# Antibody mutations at a HalOD1 output domain interface

The antibody Fv covered a largely β-strand surface of its target, a HalOD1 output domain-containing protein from Halomicrobium. This surface combined small hydrophobic side chains with acidic ones and extended to the end of a helix. All structures and effects described here were predicted, and no binding measurements contributed.

Target sequence: MGDDTVVQRVIEALAEADGVDPLELDRPLYEAIETDALEALAEHDGEWALQFTVDGHVVAVDGGDEVTVEVA

Starting Fv sequences: VH: EVKLEESGGGLVQPGGSMKLSCVASGFVFKMYDMNWVRQSPEKGLEWVAEIENINENYGTHYAESVKGRFTISRDDSKSSVYLQMNNLRPEDTGIYYCTRFFAGIFRYWGQGTLVTVSA VL: DIVLTQSPASLAVSLGQRATISCRASESVLDDGTNYLNWFQQKPGQPPKLLIYSASKLNSGVPARFSGSGSGTDFSLNIHPMEEDDIAMYFCQQSLVYPYTFGGGTKLEIK

Residues were numbered sequentially along each chain, without an antibody numbering scheme. In the starting model, heavy-chain CDR-H1 lay against target Glu47, Ala49 and Asp62, while CDR-H3 covered target Gln51, Val58, Ala60 and Glu70 through Ala72. The light chain reached target Asp18, His57, Val71 and Ala72. This design served as the first lead.

(1) For light-chain L58I, in CDR-L2, the model expected binding to hold. Leu58 had only grazed Ala17 in the target helix, whereas Ile58 formed a backbone-to-backbone hydrogen bond with it. Such a bond requires no particular side chain, and it brought no evident benefit here. The mutation was not retained.

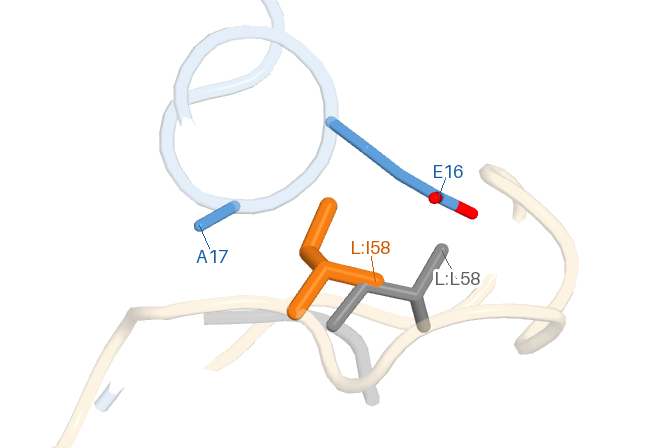
Light-chain L58I is shown with the old side chain in gray, the new one in orange, and target Glu16 and Ala17 in blue. Only one of the repeated predictions is pictured each time, with dashes for its possible hydrogen bonds; the text goes by what most predictions agree on, which may be fewer bonds.

(2) Predicted binding by the heavy-chain F102W candidate surpassed that of the current lead. In CDR-H3, Phe102 had rested on target Gln51, Val58, Ala60 and Ala72. Trp102 kept these contacts, added Val59, Glu70 and Val71, and hydrogen-bonded to Gln51. The larger indole probably covered the small strand side chains more fully while supplying a donor that phenylalanine lacks. F102W was carried forward.

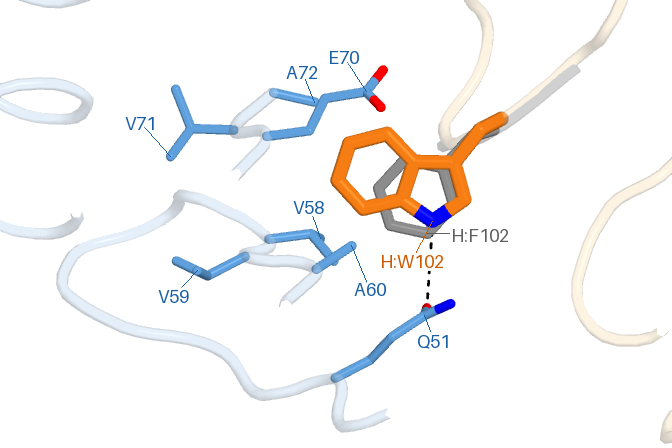
Heavy-chain F102W is shown with target Gln51, Val58 to Ala60 and Glu70 to Ala72.

(3) The heavy-chain R107N candidate, built from the current lead, was predicted to be the weaker binder. Arg107 of CDR-H3 had lain against target Glu70, formed a salt bridge with it and hydrogen-bonded to the Val71 backbone. Asn107 offered only a hydrogen bond to Glu70. Heavy-chain Tyr108 gained contact with target Glu70, but heavy-chain Ile105 lost its contact with target Ala72. Reduced charge and reach probably explained the decline, and Arg107 was kept.

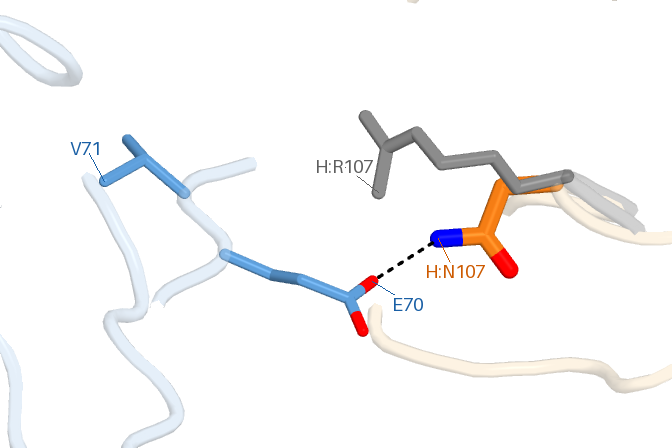
Heavy-chain R107N is shown with target Glu70 and Val71.

(4) For heavy-chain V28G and Y108F together, the model expected binding to fall. Val28 of CDR-H1 had contacted target Glu47, Ala49 and Asp62, with a backbone hydrogen bond to Asp62, while Gly28 scarcely reached Asp62. Position 108 only brushed target Glu70 with either ring. The contacts pointed to the missing valine, although neither mutation was tested alone. Both were discarded.

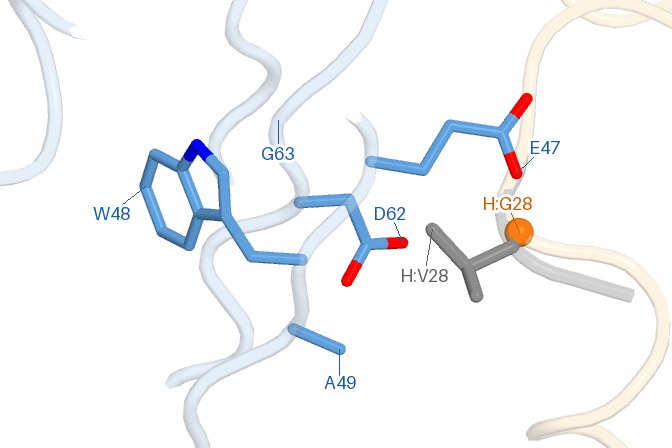
Heavy-chain V28G is shown with target Glu47 to Ala49, Asp62 and Gly63.

(5) With heavy-chain F27N and light-chain K57R, computed binding exceeded that of the current lead. Phe27 had hardly touched target Asp62. Asn27 settled against Asp62 and Gly63 and hydrogen-bonded to Thr68 and the backbones of Asp62 and Glu66. In the current lead, Lys57 had only rested on target His57; Arg57 added a salt bridge to Asp18 and hydrogen bonds to the Gly56 and Ala72 backbones. Heavy-chain Tyr108 gained contact with target Glu70, while heavy-chain Val28 lost its bond to target Asp62. Both new side chains could donate to several oxygens, and either might have produced the gain. Both were carried forward.

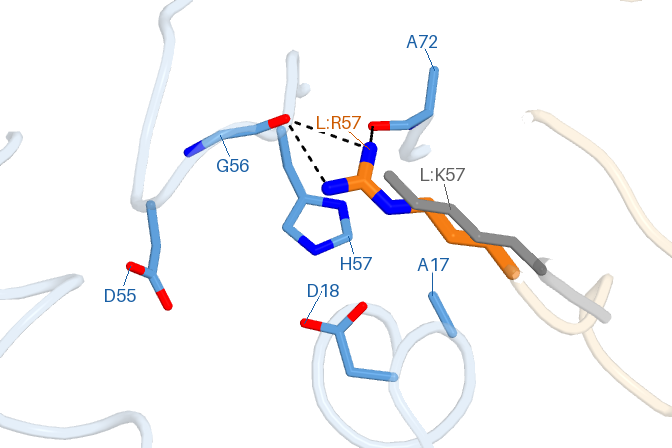
Light-chain K57R is shown with target Asp18, Gly56, His57, Ala72 and neighboring residues.

(6) Introducing heavy-chain I105N into the current lead gave a weaker predicted binder. Ile105 had packed against target Ala72, which Asn105 merely skimmed, and heavy-chain Tyr108 lost its packing against target Glu70. A polar amide was probably a poor partner for the alanine methyl group. Ile105 was kept.

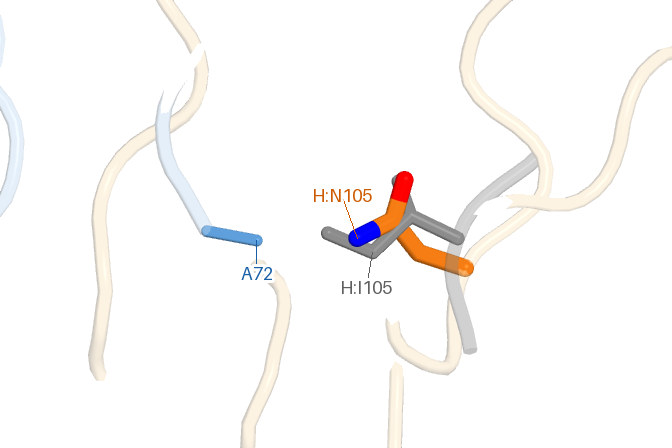
Heavy-chain I105N is shown with target Ala72.

(7) For heavy-chain I105A, binding was expected to fall. Ala105 lost the contact with target Ala72 and made no other lasting one. Heavy-chain Arg107 also lost its interactions with target Glu70 and Val71, although heavy-chain Tyr108 gained a hydrogen bond to Glu70. The bulk of isoleucine may therefore have helped position the surrounding loop. The lead was unchanged.

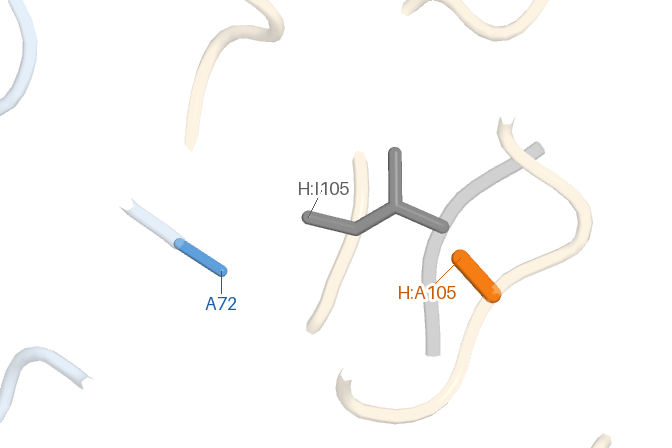
Heavy-chain I105A is shown with target Ala72.

(8) Predicted binding with heavy-chain Y32R and light-chain R57L trailed that of the current lead by a wide margin. Tyr32 had contacted and hydrogen-bonded to target Asp62, whereas Arg32 formed salt bridges with Asp62 and Glu70. Leu57 stayed against target His57 but lost the polar bonds to Asp18, Gly56 and Ala72. Heavy-chain Glu1 and Asn27 gained contacts along target Gly64 to Glu66, and heavy-chain Met31 left target Ala49. The new salt bridges evidently did not offset the losses, though the cost could not be assigned to one mutation. Neither was retained.

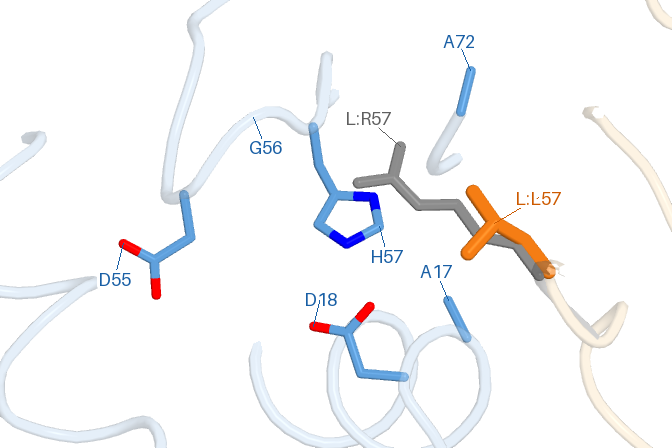
Light-chain R57L is shown with target Asp18, Gly56, His57, Ala72 and neighboring residues.

(9) The light-chain S60A candidate was modelled as neither a stronger nor a weaker binder than the current lead. Ser60 of CDR-L2 had hydrogen-bonded to target Glu16, which Ala60 only brushed. The bond apparently contributed little, perhaps because water could replace it. Ser60 remained.

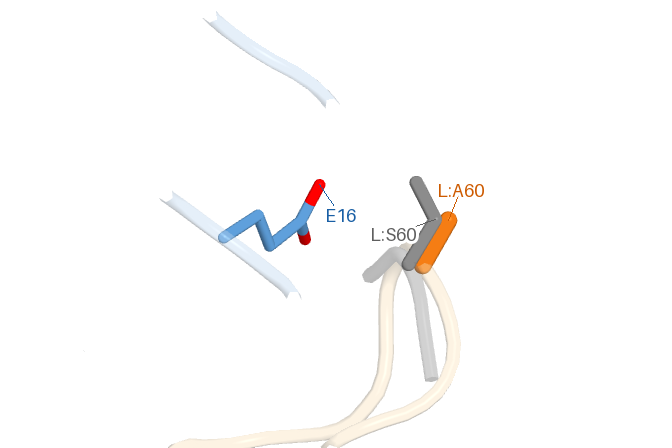
Light-chain S60A is shown with target Glu16.

(10) For heavy-chain R107M, the model expected binding to fall sharply. Met107 still lay against target Glu70 but lacked the salt bridge and the bond to the Val71 backbone. Light-chain Arg57 also lost its bond to the target Ala72 backbone. Together with R107N, this suggested that the position depended on charge and hydrogen bonding more than on side-chain length. The mutation was discarded.

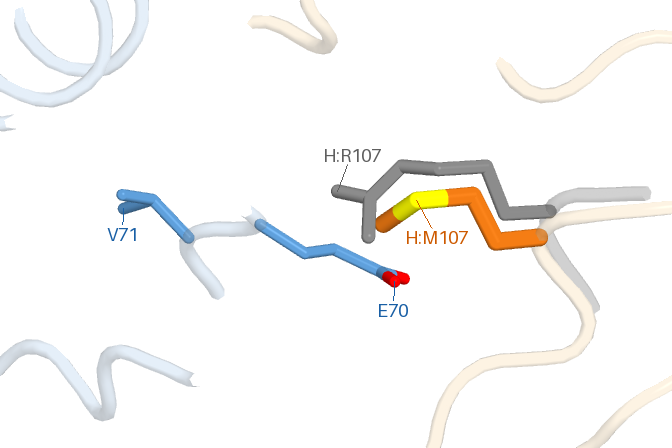
Heavy-chain R107M is shown with target Glu70 and Val71.

(11) Computed binding with heavy-chain M31Y and W102M lagged far behind that of the current lead. Tyr31 contacted target Ala49 as Met31 had. Met102 retained only target Ala60 and Glu70 from the tryptophan footprint and lost the Gln51 hydrogen bond. Heavy-chain Asn27 lost its bonds to the target backbone and its contact with Gly63, while heavy-chain Ala103 and light-chain Tyr53 gained contacts with target Val58 and Val71, respectively. Removal of the indole was the likelier cause, but it was not isolated. Neither mutation was kept.

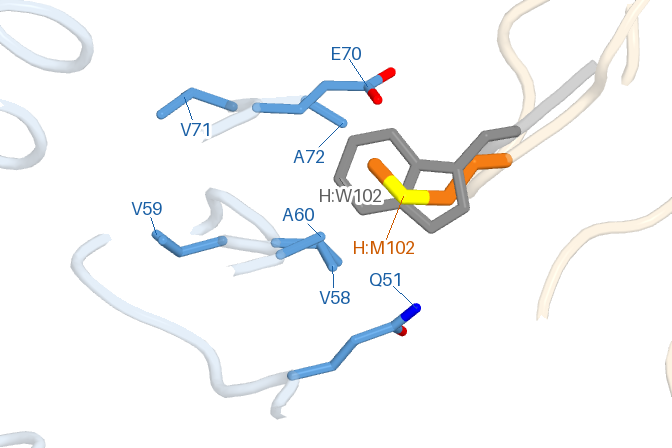
Heavy-chain W102M is shown with target Gln51, Val58 to Ala60 and Glu70 to Ala72.

(12) The light-chain S60G candidate was built from the current lead and was predicted to bind about equally well. Gly60 gave up the serine hydrogen bond and only grazed target Glu16. As with alanine, the hydroxyl appeared dispensable. The lead was unchanged.

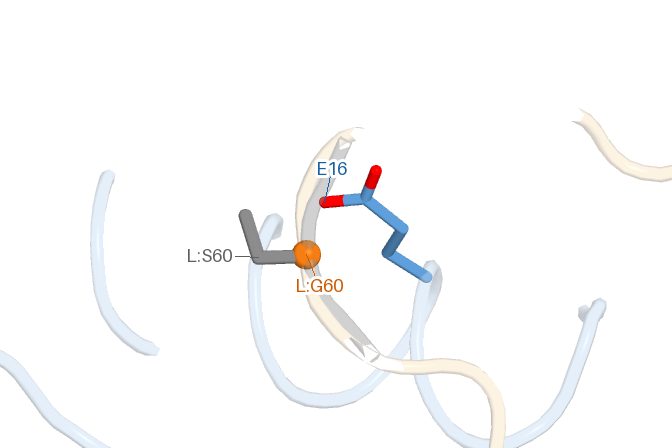
Light-chain S60G is shown with target Glu16.

(13) For heavy-chain N27Q and Y32M, the model expected a large drop in binding. Gln27 still touched target Asp62 but exchanged the bonds to Asp62, Glu66 and Thr68 for one to Glu70. Met32 lost the tyrosine interactions with target Asp62 and found no stable partner. Heavy-chain Tyr108, light-chain Arg57 and light-chain Leu58 also lost interactions with target Glu70, Asp18 and Ala17, respectively. The longer amide may have fitted the target loop poorly, but its effect could not be separated from that of Y32M. Both were discarded.

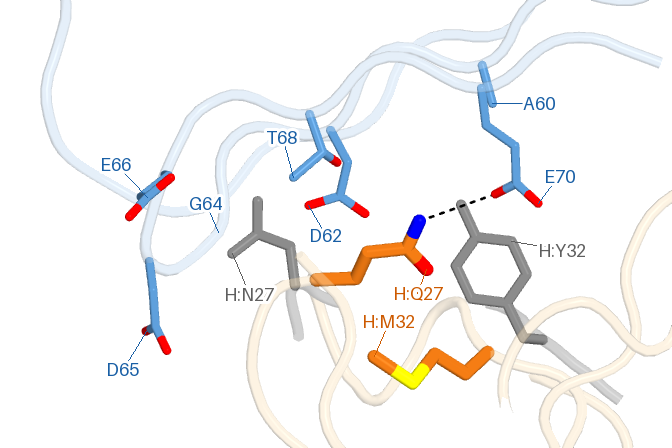
Heavy-chain N27Q and Y32M are shown with target Ala60, Asp62, Gly64 to Glu66, Thr68 and Glu70.

(14) Modelled binding by the heavy-chain W102Y candidate trailed that of the current lead. Tyr102 covered target Gln51, Val58 and Ala60 but lost Val59, Glu70 through Ala72, and the Gln51 hydrogen bond. Heavy-chain Tyr108 also ceased to pack against target Glu70. Like phenylalanine, tyrosine seemed too small to span the patch, and Trp102 was kept.

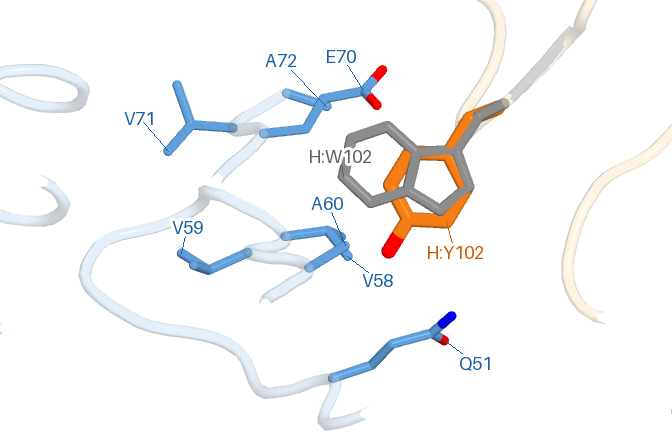
Heavy-chain W102Y is shown with target Gln51, Val58 to Ala60 and Glu70 to Ala72.

(15) The light-chain L58F candidate, derived from the current lead, was predicted to be the stronger binder. By this stage, Leu58 made a backbone-to-backbone hydrogen bond with target Ala17. Phe58 preserved it and also lay against Ala17 and Gly19. These small residues at the helix end probably left room for a flat ring to approach closely. L58F was carried forward.

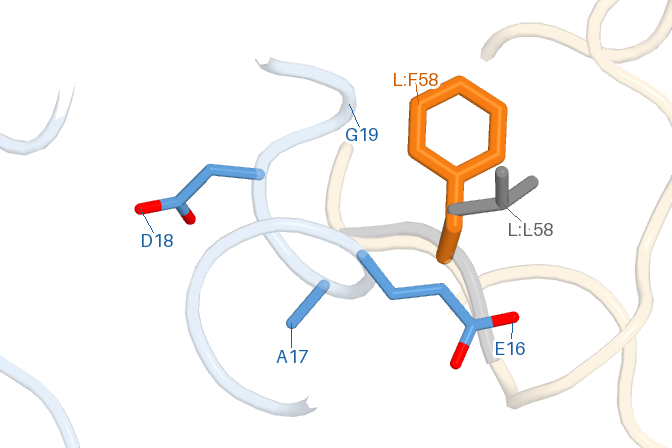
Light-chain L58F is shown with target Glu16 to Gly19.

(16) For heavy-chain Y32S, the model expected binding to fall. Ser32 lost the tyrosine hydrogen bond to target Asp62 and made no persistent contact. Heavy-chain Asn27 lost its hold on target Asp62, and heavy-chain Val28 lost its contact with target Ala49. Serine probably could not place its hydroxyl far enough out, and the ring may also have supported CDR-H1. Tyr32 was kept.

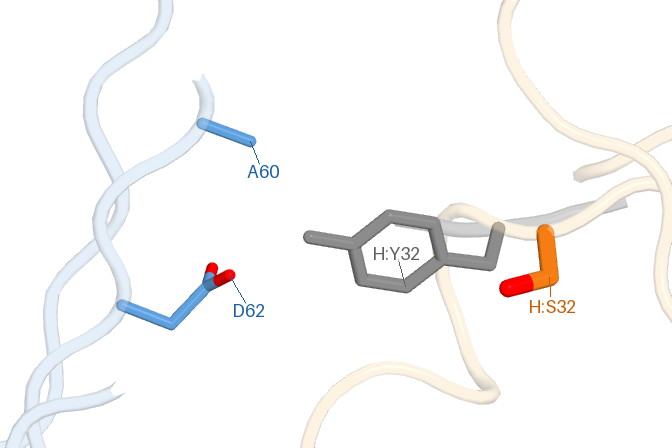
Heavy-chain Y32S is shown with target Ala60 and Asp62.

(17) Predicted binding by the heavy-chain I105D candidate fell short of that of the current lead. Unlike isoleucine, Asp105 had no sustained contact with Ala72 or any other target residue. Heavy-chain Arg107 no longer packed against target Glu70, although heavy-chain Tyr108 gained a hydrogen bond to it. The lost hydrophobic contact, shared with I105N and I105A, was the simplest explanation, and the acidic surface may also have repelled the carboxylate. The mutation was discarded.

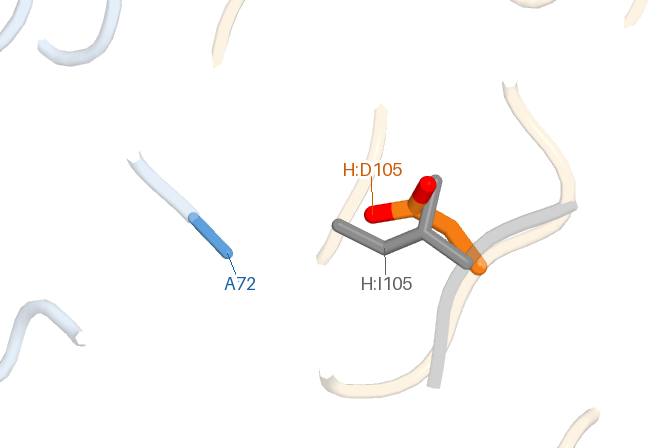
Heavy-chain I105D is shown with target Ala72.

(18) Light-chain F58Y, introduced into the current lead, made predicted binding neither stronger nor weaker. Tyr58 reproduced the backbone bond to target Ala17 and the packing against Ala17 and Gly19. The ring thus appeared sufficient without a hydroxyl, and Phe58 remained.

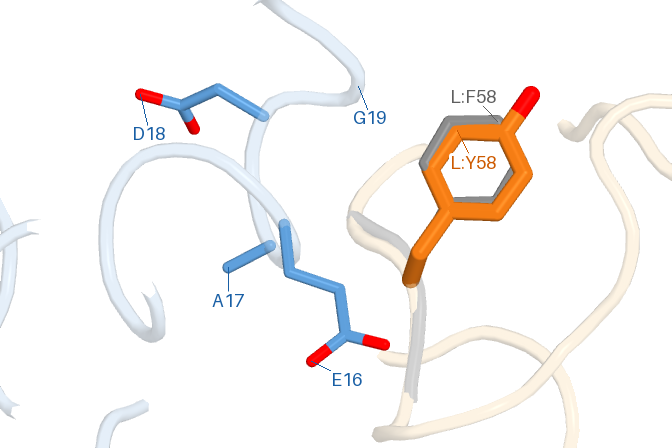
Light-chain F58Y is shown with target Glu16 to Gly19.

The best design overall was candidate 15, which carried heavy-chain F27N and F102W with light-chain K57R and L58F. It was predicted to bind far better than the starting Fv, and its interface was modelled with confidence.

Final Fv sequences: VH: EVKLEESGGGLVQPGGSMKLSCVASGNVFKMYDMNWVRQSPEKGLEWVAEIENINENYGTHYAESVKGRFTISRDDSKSSVYLQMNNLRPEDTGIYYCTRFWAGIFRYWGQGTLVTVSA VL: DIVLTQSPASLAVSLGQRATISCRASESVLDDGTNYLNWFQQKPGQPPKLLIYSASRFNSGVPARFSGSGSGTDFSLNIHPMEEDDIAMYFCQQSLVYPYTFGGGTKLEIK

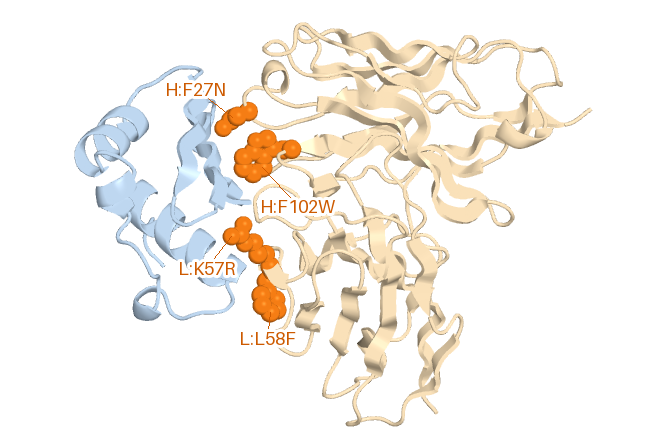
The final complex is shown with the target in pale blue, the binder in pale orange and the mutated side chains as orange spheres.

The predictions favored broad coverage of the target's small side chains, combined with hydrogen-bond donors for its carboxylates and backbone. In heavy-chain CDR-H3, this meant tryptophan at 102 across the strands, a bulky hydrophobic residue at 105 against target Ala72, and arginine at 107 for target Glu70 and Val71. Heavy-chain Arg100 also paired with target Glu70 but was never varied. In CDR-H1, Tyr32 was favored for reaching target Asp62, while support for heavy-chain Asn27 and Val28 came only from paired mutations. The same caveat applied to light-chain Arg57 beside target Asp18. Light-chain position 58 did best with an aromatic ring against target Ala17 and Gly19, and position 60 tolerated serine, alanine or glycine.

The predictions disfavored smaller side chains at heavy-chain 102, small or polar ones at 105, neutral ones at 107 and removal of the tyrosine at 32. Even on this acidic surface, new salt bridges did not ensure a gain when established contacts were lost alongside them.